Client: My target is interleukin-19, a cytokine of the interleukin-10 family. The site is a mostly helical patch with an adjoining loop, and I have a 72-residue minibinder for it.

Target: SVDNHGLRRCLISTDMHHIEESFQEIKRAIQAKDTFPNVTILSTLETLQIIKPLDVCCVTKNLLAFYVDRVFKDHQEPNPKILRKISSIANSFLYMQKTLRQCQEQRQCHCRQEATNATRVIHDNYDQLEVHAAAIKSLGELDVFLAWINKNHEVMSSA

Starting design: NEELKKLAEQESPVFVKLAYNNFVNAVKAEMRAAAGGDEDADEEIDEFFENPAYEPEIMAGFYQYLKEMLAQ

How do they meet?

Consultant: All structures and binding changes here are computed predictions, not laboratory measurements. The binder's second helix lies across the site, assisted by the preceding loop and the fourth helix. Each round is compared with the working design, meaning the best so far.

Client: What happens with asparagine 21 to glutamine and asparagine 25 to leucine, in the second helix?

Consultant: The pair is predicted to bind worse. Gln21 rests against target Lys73, which Asn21 only grazes, while Leu25 keeps the contact with target Gln76. Leucine may suit that polar neighbour poorly, but the two effects cannot be separated.

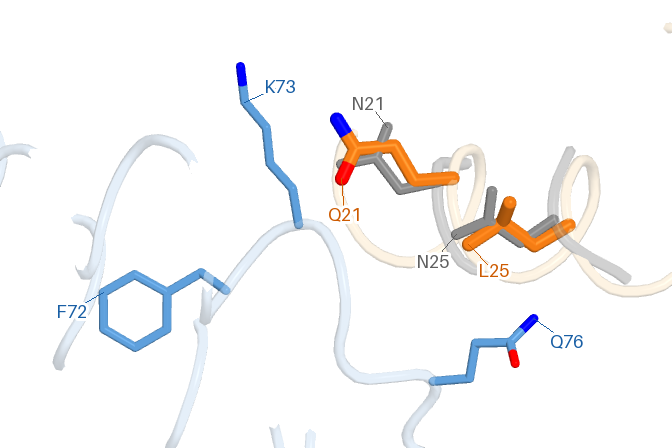
Asparagine 21 to glutamine and asparagine 25 to leucine, with old side chains gray, new ones orange, and target Phe72, Lys73 and Gln76 blue. The close-ups each come from a single predicted structure, whose polar contacts are dashed; the description keeps to bonds found in a majority of the models.

Client: And leucine 18 to serine, in the same helix?

Consultant: That is expected to reduce affinity sharply. Leu18 nestles among target Phe72, Leu83, Ile86 and Ser87, whereas the serine variant has no reliable placement. A small polar side chain probably leaves this largely hydrophobic patch unfilled.

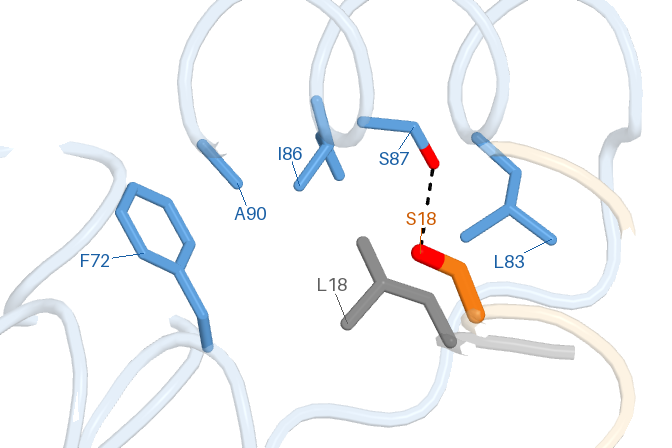
Leucine 18 to serine, with target Phe72, Leu83, Ile86 and Ser87.

Client: What about serine 12 to histidine, in the loop, with asparagine 25 to proline?

Consultant: This variant is predicted to bind far worse. Ser12 skims target Ser87, while His12 meets target Asn91, and binder Phe15 gains contact with Ser87. Pro25 still touches target Gln76, but proline lacks the backbone hydrogen a helix needs, so it may distort the second helix.

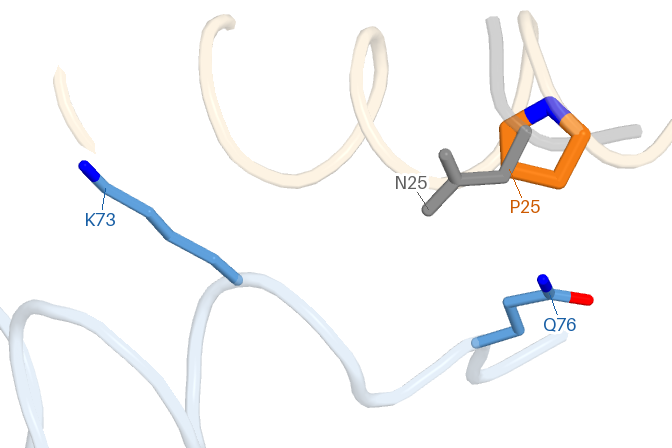
Asparagine 25 to proline, with target Lys73 and Gln76.

Client: How does asparagine 22 to tyrosine fare, in the second helix?

Consultant: Predicted affinity is about unchanged, so Asn22 stays. It touches target Gln76 and hydrogen-bonds to the backbone of target Glu77. Tyrosine lies against both without that bond. Meanwhile, binder Phe15 reaches target Pro80 and binder Asn21 bonds to the backbone of target Lys73, so gains may offset the loss.

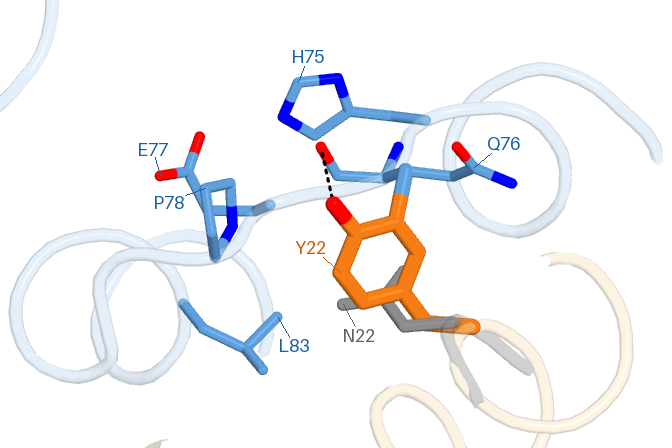
Asparagine 22 to tyrosine, with target Gln76, Glu77 and Pro78.

Client: And glutamate 11 to phenylalanine, in the loop?

Consultant: It is expected to reduce affinity greatly. Glu11 forms a salt bridge with target Arg84, and with phenylalanine no dependable binding arrangement emerges. Losing the charge pair probably matters, and the bulky ring may add to the cost.

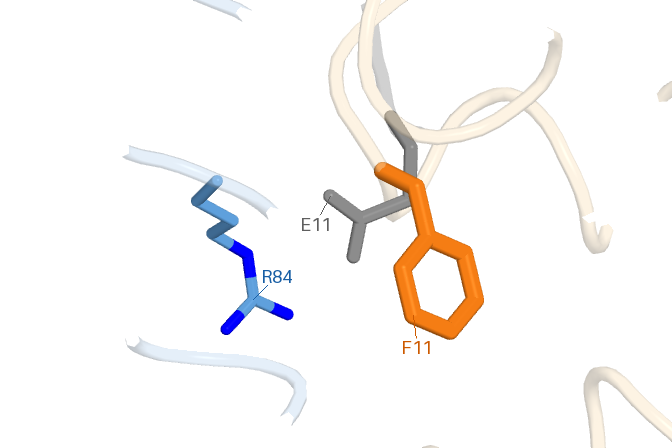
Glutamate 11 to phenylalanine, overlaid on the earlier design's pose beside target Arg84.

Client: Suppose we combine phenylalanine 15 to isoleucine with leucine 18 to phenylalanine?

Consultant: The combination is predicted to bind much worse. Phe15 normally lies against target Leu83 and Arg84, one helical turn from binder Leu18 in its hydrophobic patch. The variant cannot be placed with confidence. Both replacements are hydrophobic, which suggests that shape matters too.

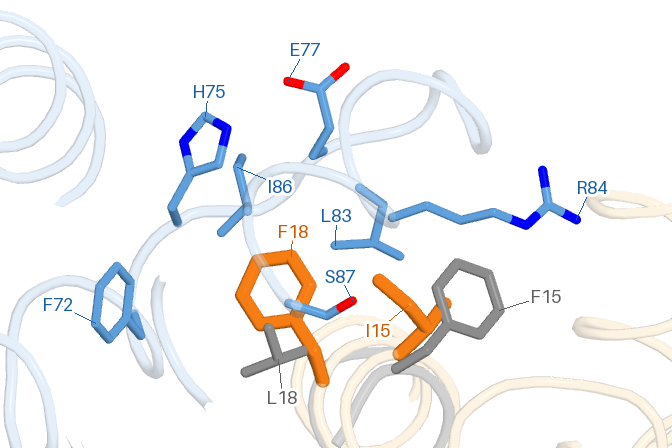
Phenylalanine 15 to isoleucine and leucine 18 to phenylalanine, overlaid on the earlier pose with target Phe72, Leu83 and Arg84.

Client: What does phenylalanine 15 to tyrosine do alone?

Consultant: That substitution is expected to reduce affinity steeply. Tyr15 retains target Leu83 and Arg84 and adds Ser87, while binder Gln72 settles against target Pro80. These contacts don't explain the loss, though the added hydroxyl may be costly to bury.

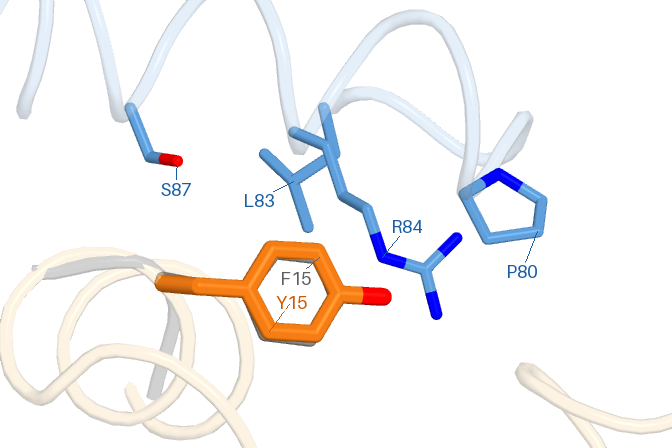
Phenylalanine 15 to tyrosine, with target Pro80, Leu83, Arg84 and Ser87.

Client: And phenylalanine 15 to tyrosine with glutamine 72 to methionine, at the binder's tail?

Consultant: Again, the design is predicted to bind far worse. Tyr15 makes the same contacts as in the previous round. Met72 leans on target Pro80, where glutamine only brushes Pro78 and Pro80, but binder Met69 loses target Leu83. A greasier tail evidently doesn't compensate for the tyrosine.

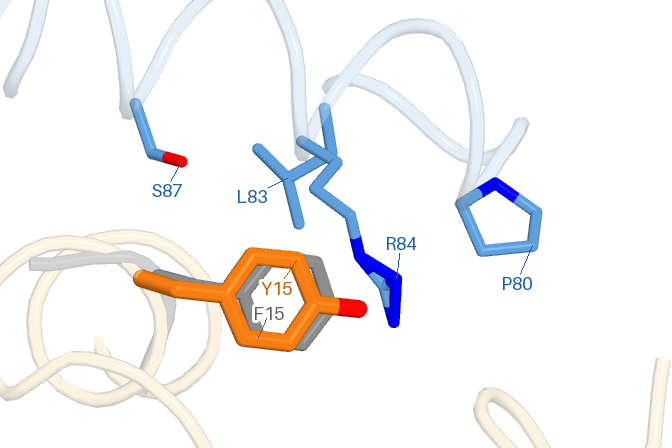
Phenylalanine 15 to tyrosine in the paired variant, with target Pro80, Leu83 and Arg84.

Client: What about alanine 19 to arginine, in the second helix?

Consultant: Arginine here is expected to reduce affinity severely. Ala19 sits just within reach of target Leu83, and the variant finds no convincing position on the target. A long, charged side chain may crowd the neighbouring hydrophobic contacts.

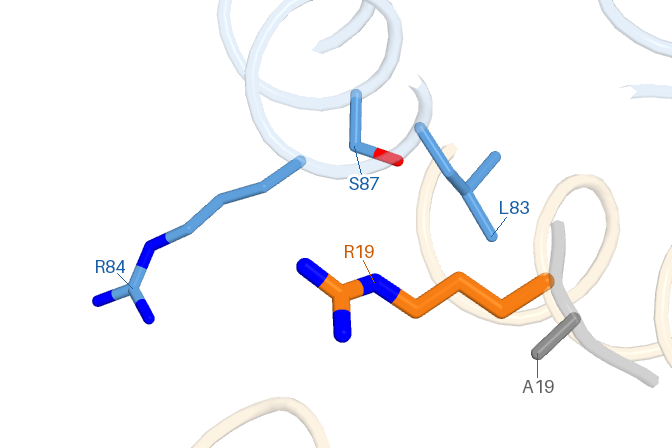
Alanine 19 to arginine, with target Leu83, Arg84 and Ser87.

Client: How about phenylalanine 15 to leucine with leucine 18 to methionine?

Consultant: That design is predicted to bind much worse. Leu15 keeps target Leu83 and Arg84 and adds Ser87, while Met18 keeps target Leu83, Ile86 and Ser87 but loses Phe72. The binder's Glu11 salt bridge also disappears, as does Asn22's packing against target Gln76. Reshaping the centre seems to disturb both flanks.

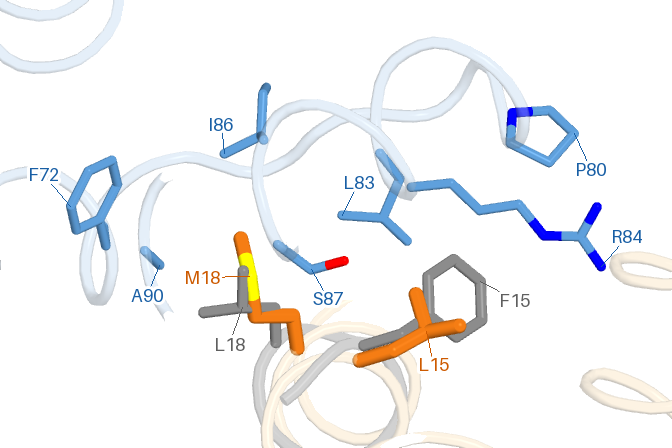
Phenylalanine 15 to leucine and leucine 18 to methionine, with target Phe72, Leu83, Arg84 and Ile86.

Client: And asparagine 21 to histidine with methionine 69 to phenylalanine, in the second and fourth helices?

Consultant: Together they are expected to enhance affinity, and both enter the working design. His21 turns a glancing contact with target Lys73 into steady packing. Phe69 keeps methionine's contacts with target Pro80 and Leu83 and extends to Pro78 and Asn79. Aromatic rings often sit well against prolines, which may help, but neither substitution can be credited alone.

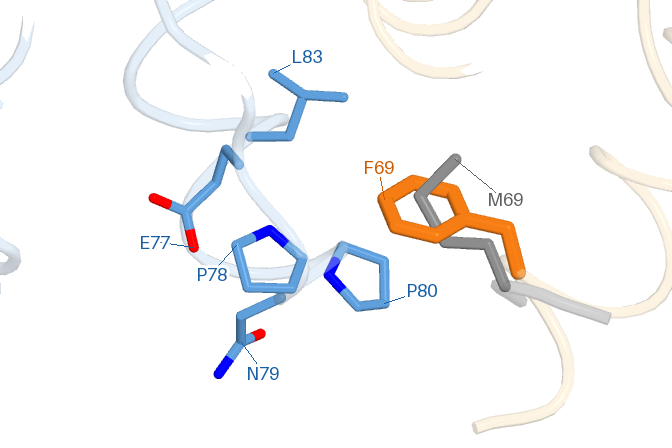
Methionine 69 to phenylalanine, with target Pro78, Asn79, Pro80 and Leu83.

Client: What follows from valine 14 to alanine and alanine 26 to valine, along the second helix?

Consultant: The result is predicted to bind far worse. Val14 spans target Ser87 and Asn91, but alanine reaches only Ser87. Binder position 26 scarcely meets target Gln76 either way, and binder Phe69 loses target Asn79. Reduced packing is a plausible cause, though valine at 26 could also strain the helix.

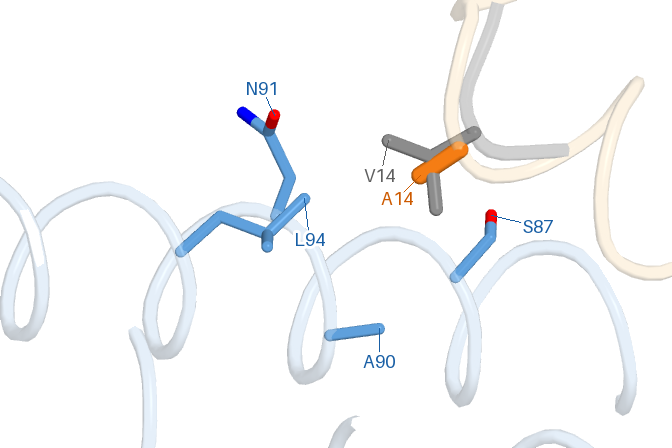
Valine 14 to alanine, with target Ser87, Ala90, Asn91 and Leu94.

Client: What about asparagine 22 to glutamine?

Consultant: This is predicted to bind better, so Gln22 joins the working design. It preserves the contact with target Gln76 and the hydrogen bond to Glu77's backbone, and now packs against Glu77 too, although binder Asn25 loses target Gln76. The longer amide apparently supplies packing and bonding together, where tyrosine trades one for the other.

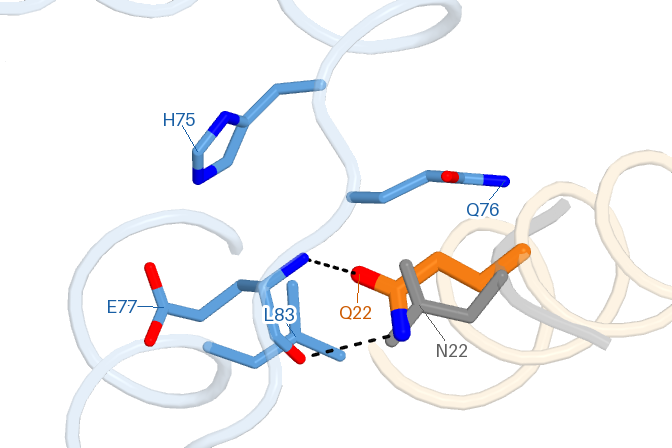
Asparagine 22 to glutamine, with target His75, Gln76 and Glu77.

Client: And glutamate 11 to aspartate with phenylalanine 15 to tyrosine?

Consultant: These are expected to reduce affinity. Asp11 keeps the salt bridge to target Arg84 and also packs against it. Tyr15 adds target Ser87 and a hydrogen bond to the backbone of target Pro80. The contacts don't account for the decline, though it agrees with the earlier Tyr15 rounds.

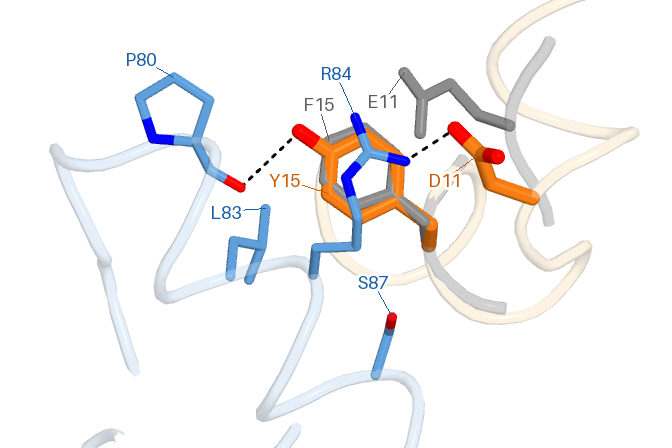
Glutamate 11 to aspartate and phenylalanine 15 to tyrosine, with target Pro80, Leu83 and Arg84.

Client: How does phenylalanine 15 to histidine compare?

Consultant: It is predicted to bind far worse. His15 holds target Leu83 and Arg84 and adds Ser87, while binder Gln22 reaches target Leu83. Despite those additions, a smaller, more polar ring probably matches this surface less well.

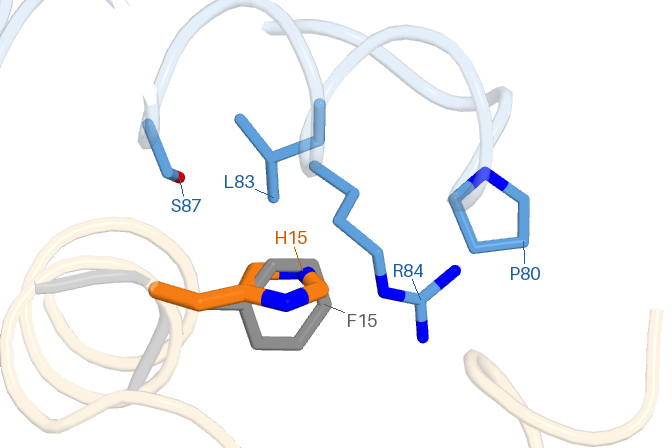
Phenylalanine 15 to histidine, with target Leu83, Arg84 and Ser87.

Client: What about phenylalanine 23 to tyrosine, in the second helix?

Consultant: Expected affinity is essentially the same, and the working design keeps Phe23. Neither ring makes a lasting contact with the target, which probably explains the indifference.

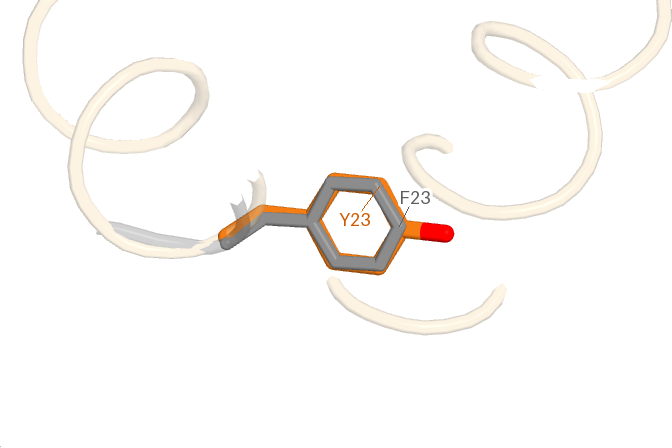
Phenylalanine 23 to tyrosine, with no target residue close enough to draw.

Client: And glutamate 11 to isoleucine?

Consultant: Isoleucine is expected to reduce affinity. The salt bridge to target Arg84 goes, and no stable contact replaces it. As with phenylalanine here, the missing negative charge is the likely cause.

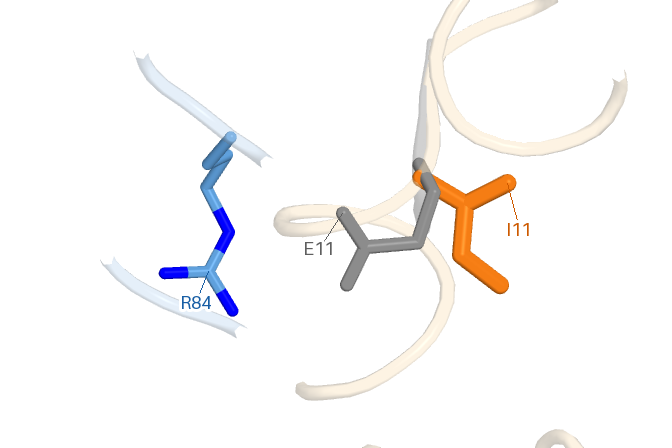
Glutamate 11 to isoleucine, with target Arg84.

Client: Which design comes out best overall?

Consultant: The one carrying asparagine 21 to histidine, asparagine 22 to glutamine and methionine 69 to phenylalanine. It is predicted to bind better than the start, with a confidently modelled interface.

Final design: NEELKKLAEQESPVFVKLAYHQFVNAVKAEMRAAAGGDEDADEEIDEFFENPAYEPEIMAGFYQYLKEFLAQ

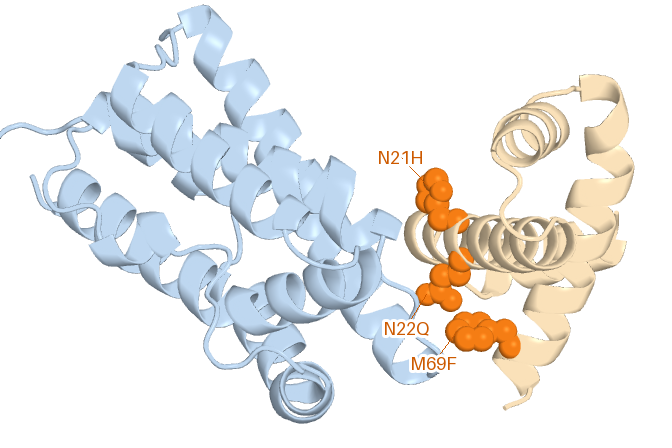
The final complex, with the target pale blue, the binder pale orange and side chains that differ from the start as orange spheres.

Client: So what does this target want from a binder?

Consultant: The predictions favor a closely fitted hydrophobic centre, with binder Phe15 against target Leu83 and Arg84, and binder Leu18 against target Phe72, Leu83 and Ser87. On one flank, they favor an acidic residue at binder position 11 for target Arg84, and valine at 14 to reach target Asn91. On the other, they favor glutamine at 22 to bond with target Glu77's backbone. Rings at binder positions 21 and 69 are supported as a pair, histidine against target Lys73 and phenylalanine across target Pro78 to Pro80.

They argue against polar replacements at binder positions 15 and 18, reshaping both together, arginine at 19 and hydrophobic residues at 11. Proline at 25 and alanine at 14 are suspect, though each appears only alongside another substitution. Extra contacts alone are a poor guide, since several variants gain them and are still predicted to bind worse.